A phenylalanine in a loop marks this site on the target, a bacterial integrase. Nearby helices add a tryptophan, a valine and another phenylalanine, making a hydrophobic patch with charged neighbours.

Target sequence: MSTISKGDLQFTYSWTAIRGDDPRLTGKPDDVLLNRHEGYEVLPFINSFCSRHNFGGAQATKAHALKAERLIRNQLPSNIRSRQHVSEWLVKYWGTYQ

Starting nanobody: QVQLQESGGGLVQAGGSLRLSCKASGITFSYAVMTWYRQAPGKERELVALIFGGSFTYTVDSVKGRFTISRDNVQNTVYLEMNNLKPEDTAVYYCNAFLFSSYRDYWGQGTQVTVSS

All structures here are computed, and each verdict on binding is a prediction drawn from the modelled interface, with nothing measured. Numbering runs sequentially along each chain, without an antibody scheme.

Initially, the binder's CDR2 loop lays Phe52, Phe56 and Tyr58 against target Phe55. In CDR3, Phe100 reaches target Phe49, His53 and Val91, among others, while Asp105 forms a salt bridge with target Arg52. Below, residues are the binder's unless marked as the target's.

## Candidate 1

What happens with isoleucine in place of Tyr31, proline in place of Gly54, isoleucine in place of Ser55 and histidine in place of Tyr58?

Result: Predicted affinity falls sharply, and the starting design stays. Gly54 makes a backbone hydrogen bond with target Val91, which proline, rigid and lacking an amide hydrogen, may disrupt. The candidate cannot be placed reliably, so its own contacts are unknown.

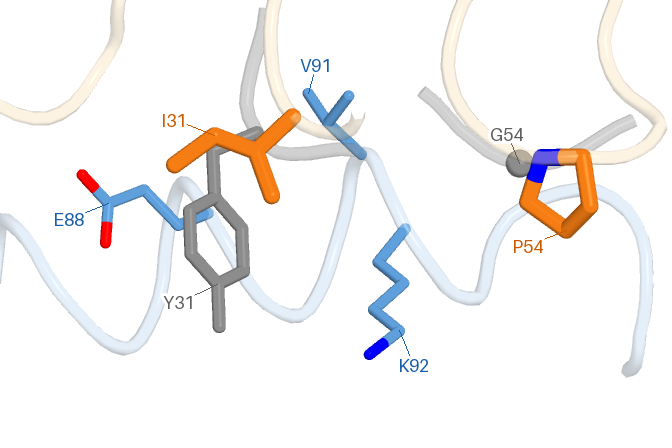
Ile31 and Pro54 overlaid on the earlier pose near target Glu88, Val91 and Lys92, with old side chains gray, new ones orange and target residues blue. Only one of the repeated predictions is pictured each time, with dashes for its possible hydrogen bonds; the text counts only contacts that most of the models share.

## Candidate 2

How does the binder fare with glutamate in place of Ser30, leucine in place of Phe52, glycine in place of Ser55 and asparagine in place of Tyr58?

Result: Predicted affinity rises, and all four mutations carry forward. In CDR1, Glu30 rests against target Lys92, which serine only grazed, and their opposite charges may help. Asn58 adds a hydrogen bond to the backbone of target Phe55. Leu52 keeps target Val91 and Trp94 but loses Phe49 and Phe55. No single mutation can be credited.

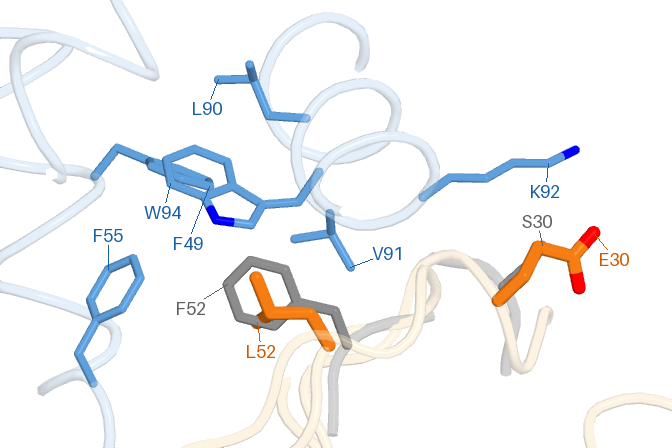
Leu52 and Glu30 with target Phe49, Phe55, Val91, Lys92 and Trp94.

## Candidate 3

What follows from alanine in place of Val33, arginine in place of Leu52, serine in place of Phe56 and arginine in place of Ser101?

Result: It is predicted to bind far more weakly than candidate 2, the best design so far. Leu52 and Phe56 both cover target Trp94, so a charge at one and a small polar group at the other plausibly spoil that hydrophobic contact.

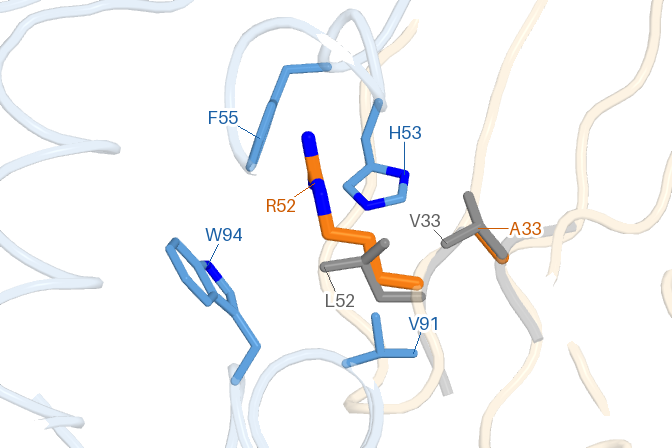
Arg52 and Ala33 overlaid near target His53, Phe55, Val91 and Trp94.

## Candidate 4

What about lysine in place of Glu30, methionine in place of Leu52 and tyrosine in place of Phe98?

Result: Predicted affinity decreases steeply. Glu30 lies against target Lys92, where another lysine could be repelled. Without a dependable model of the complex, the two milder mutations cannot be cleared.

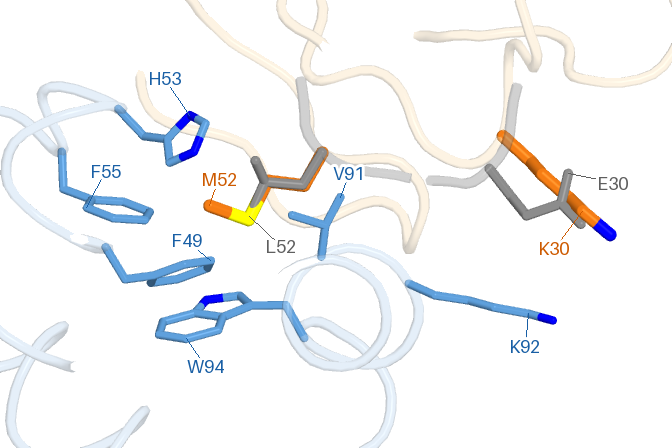
Met52 and Lys30 with target Val91, Lys92 and Trp94.

## Candidate 5

What comes of serine in place of Gly54, valine in place of Thr59, and leucine in place of both Phe100 and Ser101?

Result: Predicted affinity falls a long way. Gly54 bonds backbone to backbone with target Val91 and Lys92, an approach that may leave little room for a side chain. Phe100's broad contact is also altered, whereas Thr59 has no lasting contact to lose.

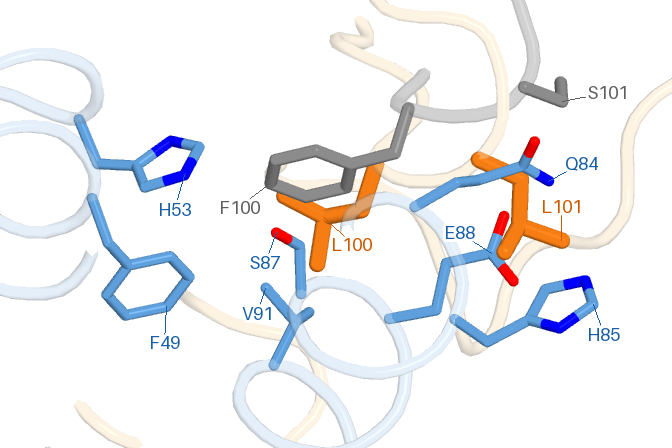
Leu100 and Leu101 overlaid near target Phe49, His53, Gln84 and Glu88.

## Candidate 6

What is the effect of alanine in place of Val33, aspartate in place of Leu52, and tyrosine in place of both Asn58 and Ser101?

Result: Much weaker binding is predicted. Leu52 sits on target Val91 and Trp94, where burying aspartate's charge would probably be costly. Tyrosine also removes the Asn58 side chain that bonds to target Phe55.

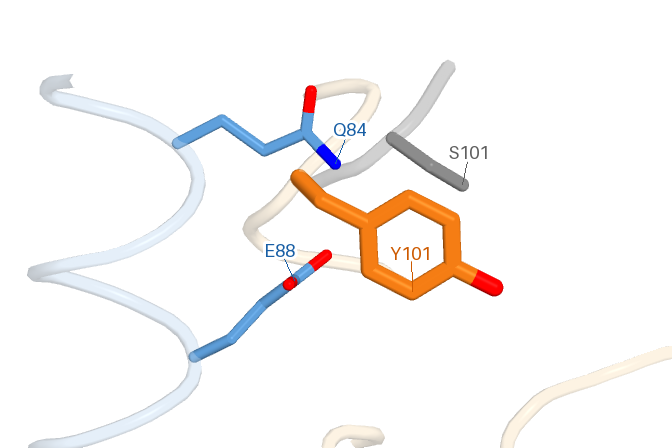
Tyr101 overlaid near target Gln84 and Glu88.

## Candidate 7

How do lysine in place of Tyr31, glutamine in place of Gly54 and aspartate in place of Tyr103 affect the design?

Result: Predicted affinity decreases greatly. Tyr31 lies across target Glu88 and Lys92, and a flexible lysine may replace its flat ring poorly. Glutamine could also crowd the backbone pairing at Gly54.

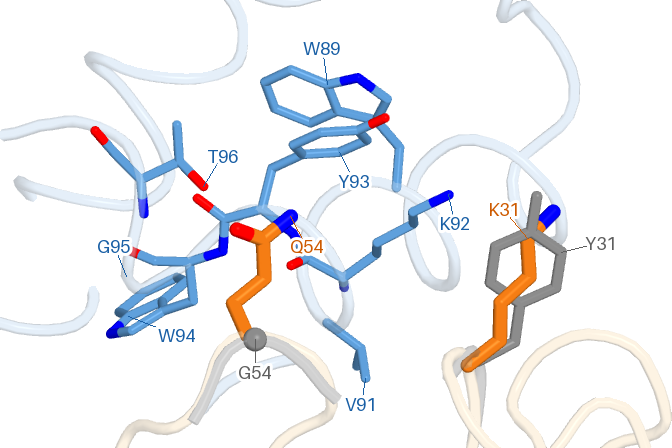
Lys31 and Gln54 overlaid near target Val91, Lys92 and Trp94.

## Candidate 8

What if the binder has glutamine in place of Glu30, methionine in place of Val33, valine in place of Leu52 and aspartate in place of Phe98?

Result: It is predicted to bind much more weakly. Phe98 leans on target Arg52 and His53. Aspartate might complement the arginine's charge but offers little surface, and the shorter Val52 may struggle to reach target Trp94.

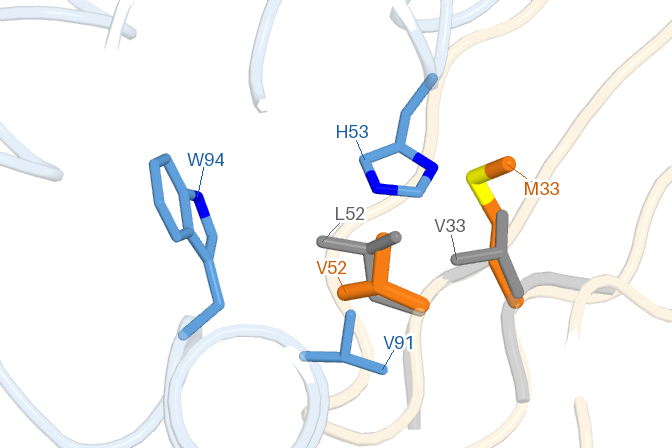
Val52 and Met33 overlaid near target His53, Val91 and Trp94.

## Candidate 9

Where do valine in place of Leu50, leucine in place of Phe56, glutamate in place of Thr59 and threonine in place of Phe100 lead?

Result: Predicted affinity falls heavily. Two interface rings disappear together, including the one Phe56 sets against target Phe55 and Trp94. Lost aromatic packing is a possible cause, though the new arrangement is uncertain.

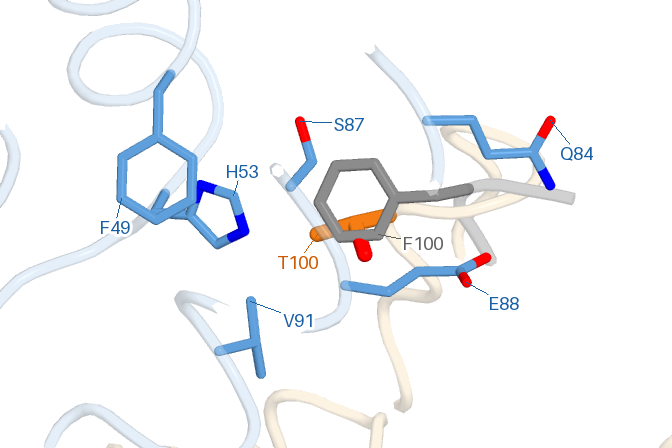
Thr100 with target Phe49, His53, Ser87 and Val91.

## Candidate 10

What changes with tyrosine in place of Glu30, isoleucine in place of Leu50 and leucine in place of Phe100?

Result: There is a large decrease in predicted affinity. The negative charge beside target Lys92 is gone, and branched leucine may fit poorly where Phe100 meets target His53 and Ser87.

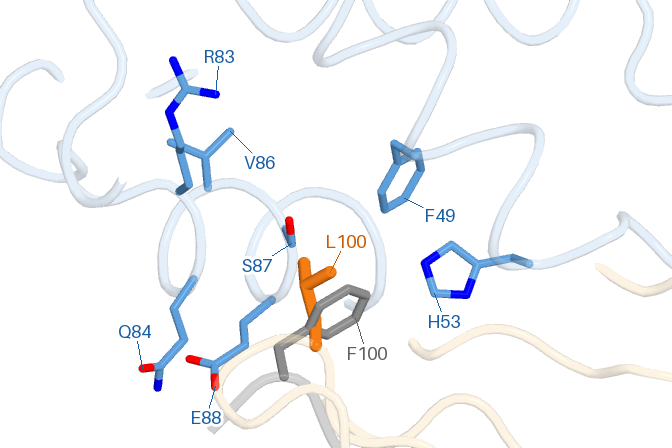
Leu100 overlaid near target Phe49, His53, Ser87 and Glu88.

## Candidate 11

How about isoleucine in place of Leu50, tyrosine in place of Phe56, leucine in place of Asn58 and valine in place of Asp105?

Result: Predicted affinity falls far below that of the best design so far. Nonpolar side chains can make neither Asn58's hydrogen bond to target Phe55 nor Asp105's salt bridge to target Arg52, which may contribute.

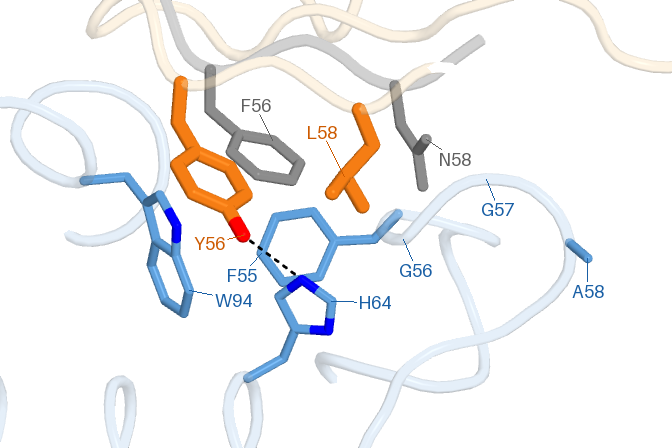
Leu58 and Tyr56 with target Phe55, Gly56 and Trp94.

## Candidate 12

What do serine in place of both Glu30 and Tyr31, isoleucine in place of Val33 and threonine in place of Leu52 do?

Result: This candidate is predicted to bind far more weakly. Glu30 and Tyr31 both touch target Lys92, and serines probably cover less of it. Threonine likewise offers less hydrophobic surface to target Val91 and Trp94.

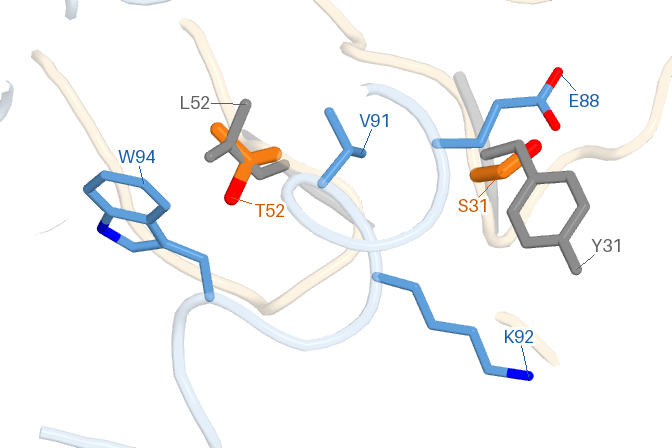
Thr52 and Ser31 overlaid near target Glu88, Val91, Lys92 and Trp94.

## Candidate 13

What happens given glutamine in place of Tyr31, phenylalanine in place of Gly53 and histidine in place of Asn58?

Result: Predicted affinity decreases sharply. Gly53 makes a backbone hydrogen bond with target Val91, and a bulky ring could push the chains apart. Histidine may also miss Asn58's bond to target Phe55.

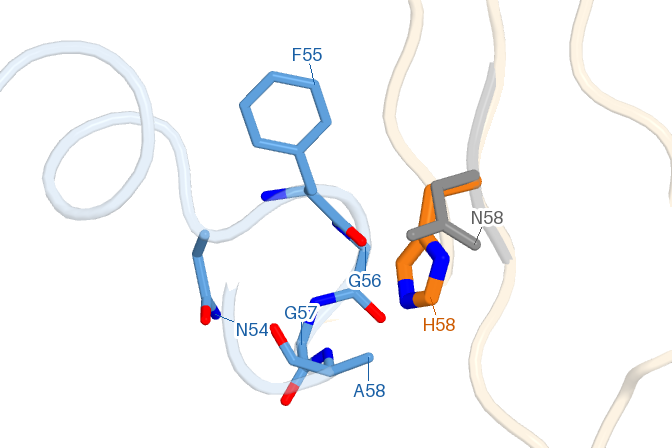
His58 overlaid near target Asn54, Phe55 and Gly56.

## Candidate 14

How does the design respond to leucine in place of Tyr31, methionine in place of Phe56, serine in place of Phe100 and aspartate in place of Tyr103?

Result: Predicted affinity falls steeply. Four aromatic side chains go at once, including those at 31 and 56 that cover target Lys92 and Trp94. With no trustworthy pose, the contacts cannot say which loss matters.

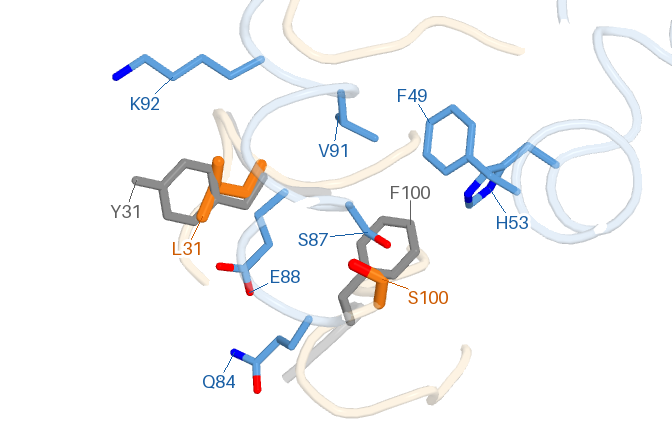
Ser100 and Leu31 overlaid near target His53, Glu88 and Lys92.

## Candidate 15

What results from leucine in place of Glu30, phenylalanine in place of Gly53, tyrosine in place of Phe56 and valine in place of Asn58?

Result: Binding is predicted to be much weaker. Likely liabilities are the lost charge beside target Lys92, added bulk where Gly53 meets target Val91, and the missing side-chain bond to target Phe55.

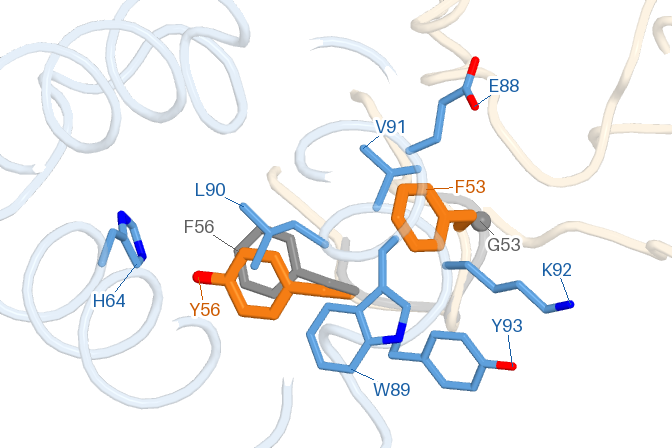
Phe53 and Tyr56 overlaid near target His64, Val91 and Lys92.

## Candidate 16

What about alanine in place of Tyr31, aspartate in place of Phe98 and valine in place of Ser101?

Result: Predicted affinity decreases by a wide margin. Tyr31 covers target Glu88 and Lys92, and Phe98 covers target Arg52 and His53. Their short replacements probably leave both areas exposed.

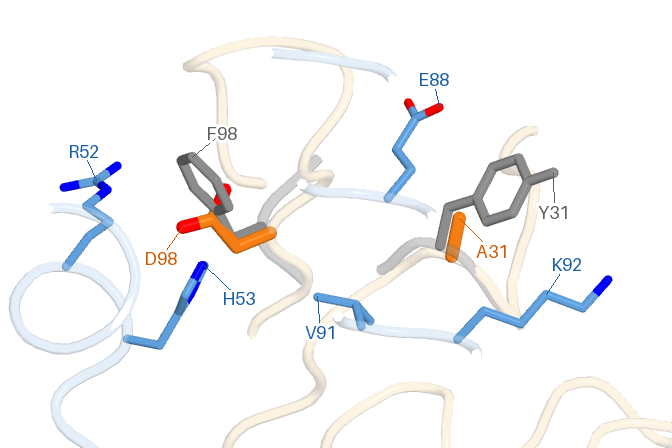
Asp98 and Ala31 overlaid near target Arg52, His53, Glu88 and Lys92.

## Candidate 17

What follows from serine in place of Glu30, arginine in place of Asn58 and asparagine in place of Ser102?

Result: Predicted affinity falls greatly. Ser102 has no consistent contact, so suspicion rests on the changes to Glu30, against target Lys92, and Asn58, bonded to target Phe55.

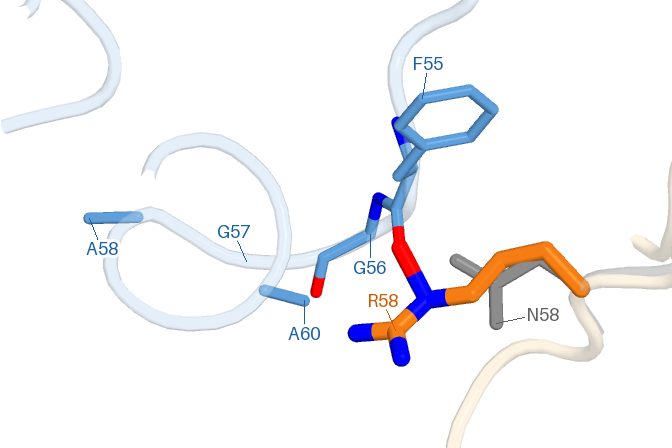
Arg58 with target Phe55, Gly56 and Gly57.

## Candidate 18

What comes of tryptophan in place of Leu52, tyrosine in place of Phe56 and serine in place of Phe100?

Result: Predicted affinity increases greatly, and all three mutations are kept. Where leucine touched target Val91 and Trp94, Trp52 also reaches target Phe49, His53 and Phe55 and hydrogen-bonds to the backbone of target Asn54. Tyr56 preserves the ring's contacts and adds a bond to the backbone of target Phe55. Ser100 covers less than phenylalanine but hydrogen-bonds to target His53.

Elsewhere, Ser101 and Tyr103 settle against target Glu88 and Arg52 respectively, while Val33 leaves target His53 and Asp105 loses its salt bridge. Tyr56 and Ser100 each appear in rejected candidates, so their value may depend on context: perhaps Trp52 takes over surface that Phe100 vacates. No candidate isolates these effects.

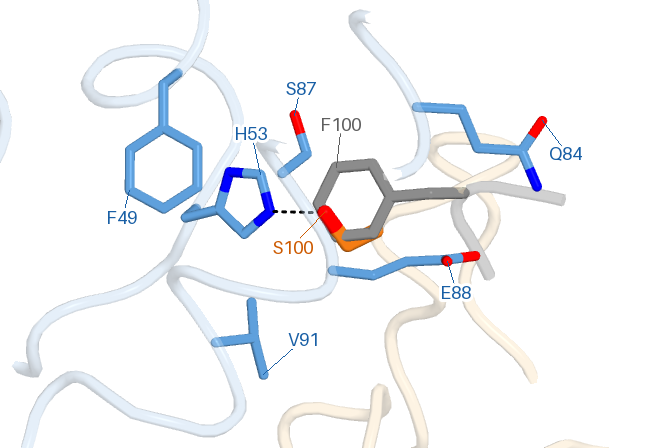
Ser100 with target Phe49, His53, Ser87 and Val91.

## What the target wants

The best design overall is candidate 18, which builds on candidate 2 and is predicted to bind far more tightly than the start.

Final sequence: QVQLQESGGGLVQAGGSLRLSCKASGITFEYAVMTWYRQAPGKERELVALIWGGGYTNTVDSVKGRFTISRDNVQNTVYLEMNNLKPEDTAVYYCNAFLSSSYRDYWGQGTQVTVSS

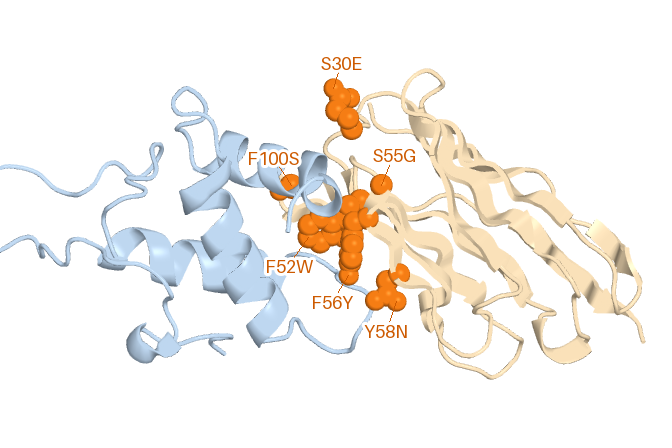
The final complex, with the target pale blue, the binder pale orange and side chains that differ from the start as orange spheres.

The predictions favor a CDR2 that covers the hydrophobic patch while hydrogen-bonding to the target's backbone. Trp52 and Tyr56 do both, each combining a ring with a polar group. Asn58 adds a bond to target Phe55, and Gly53 and Gly54 pair with the backbone at target Val91 and Lys92.

Around this core, they favor Glu30 and Tyr31 against target Lys92, compact Val33 on target Val91, and Phe98 against target Arg52 and His53. Position 100 can be small and polar, at least alongside Trp52 and Tyr56.

They disfavor charge at 52, replacing the glycines at 53 and 54, losing the rings at 31, 56 or 98, and giving up Glu30 or Asn58. Because mutations always arrive in groups, each of these preferences remains an inference.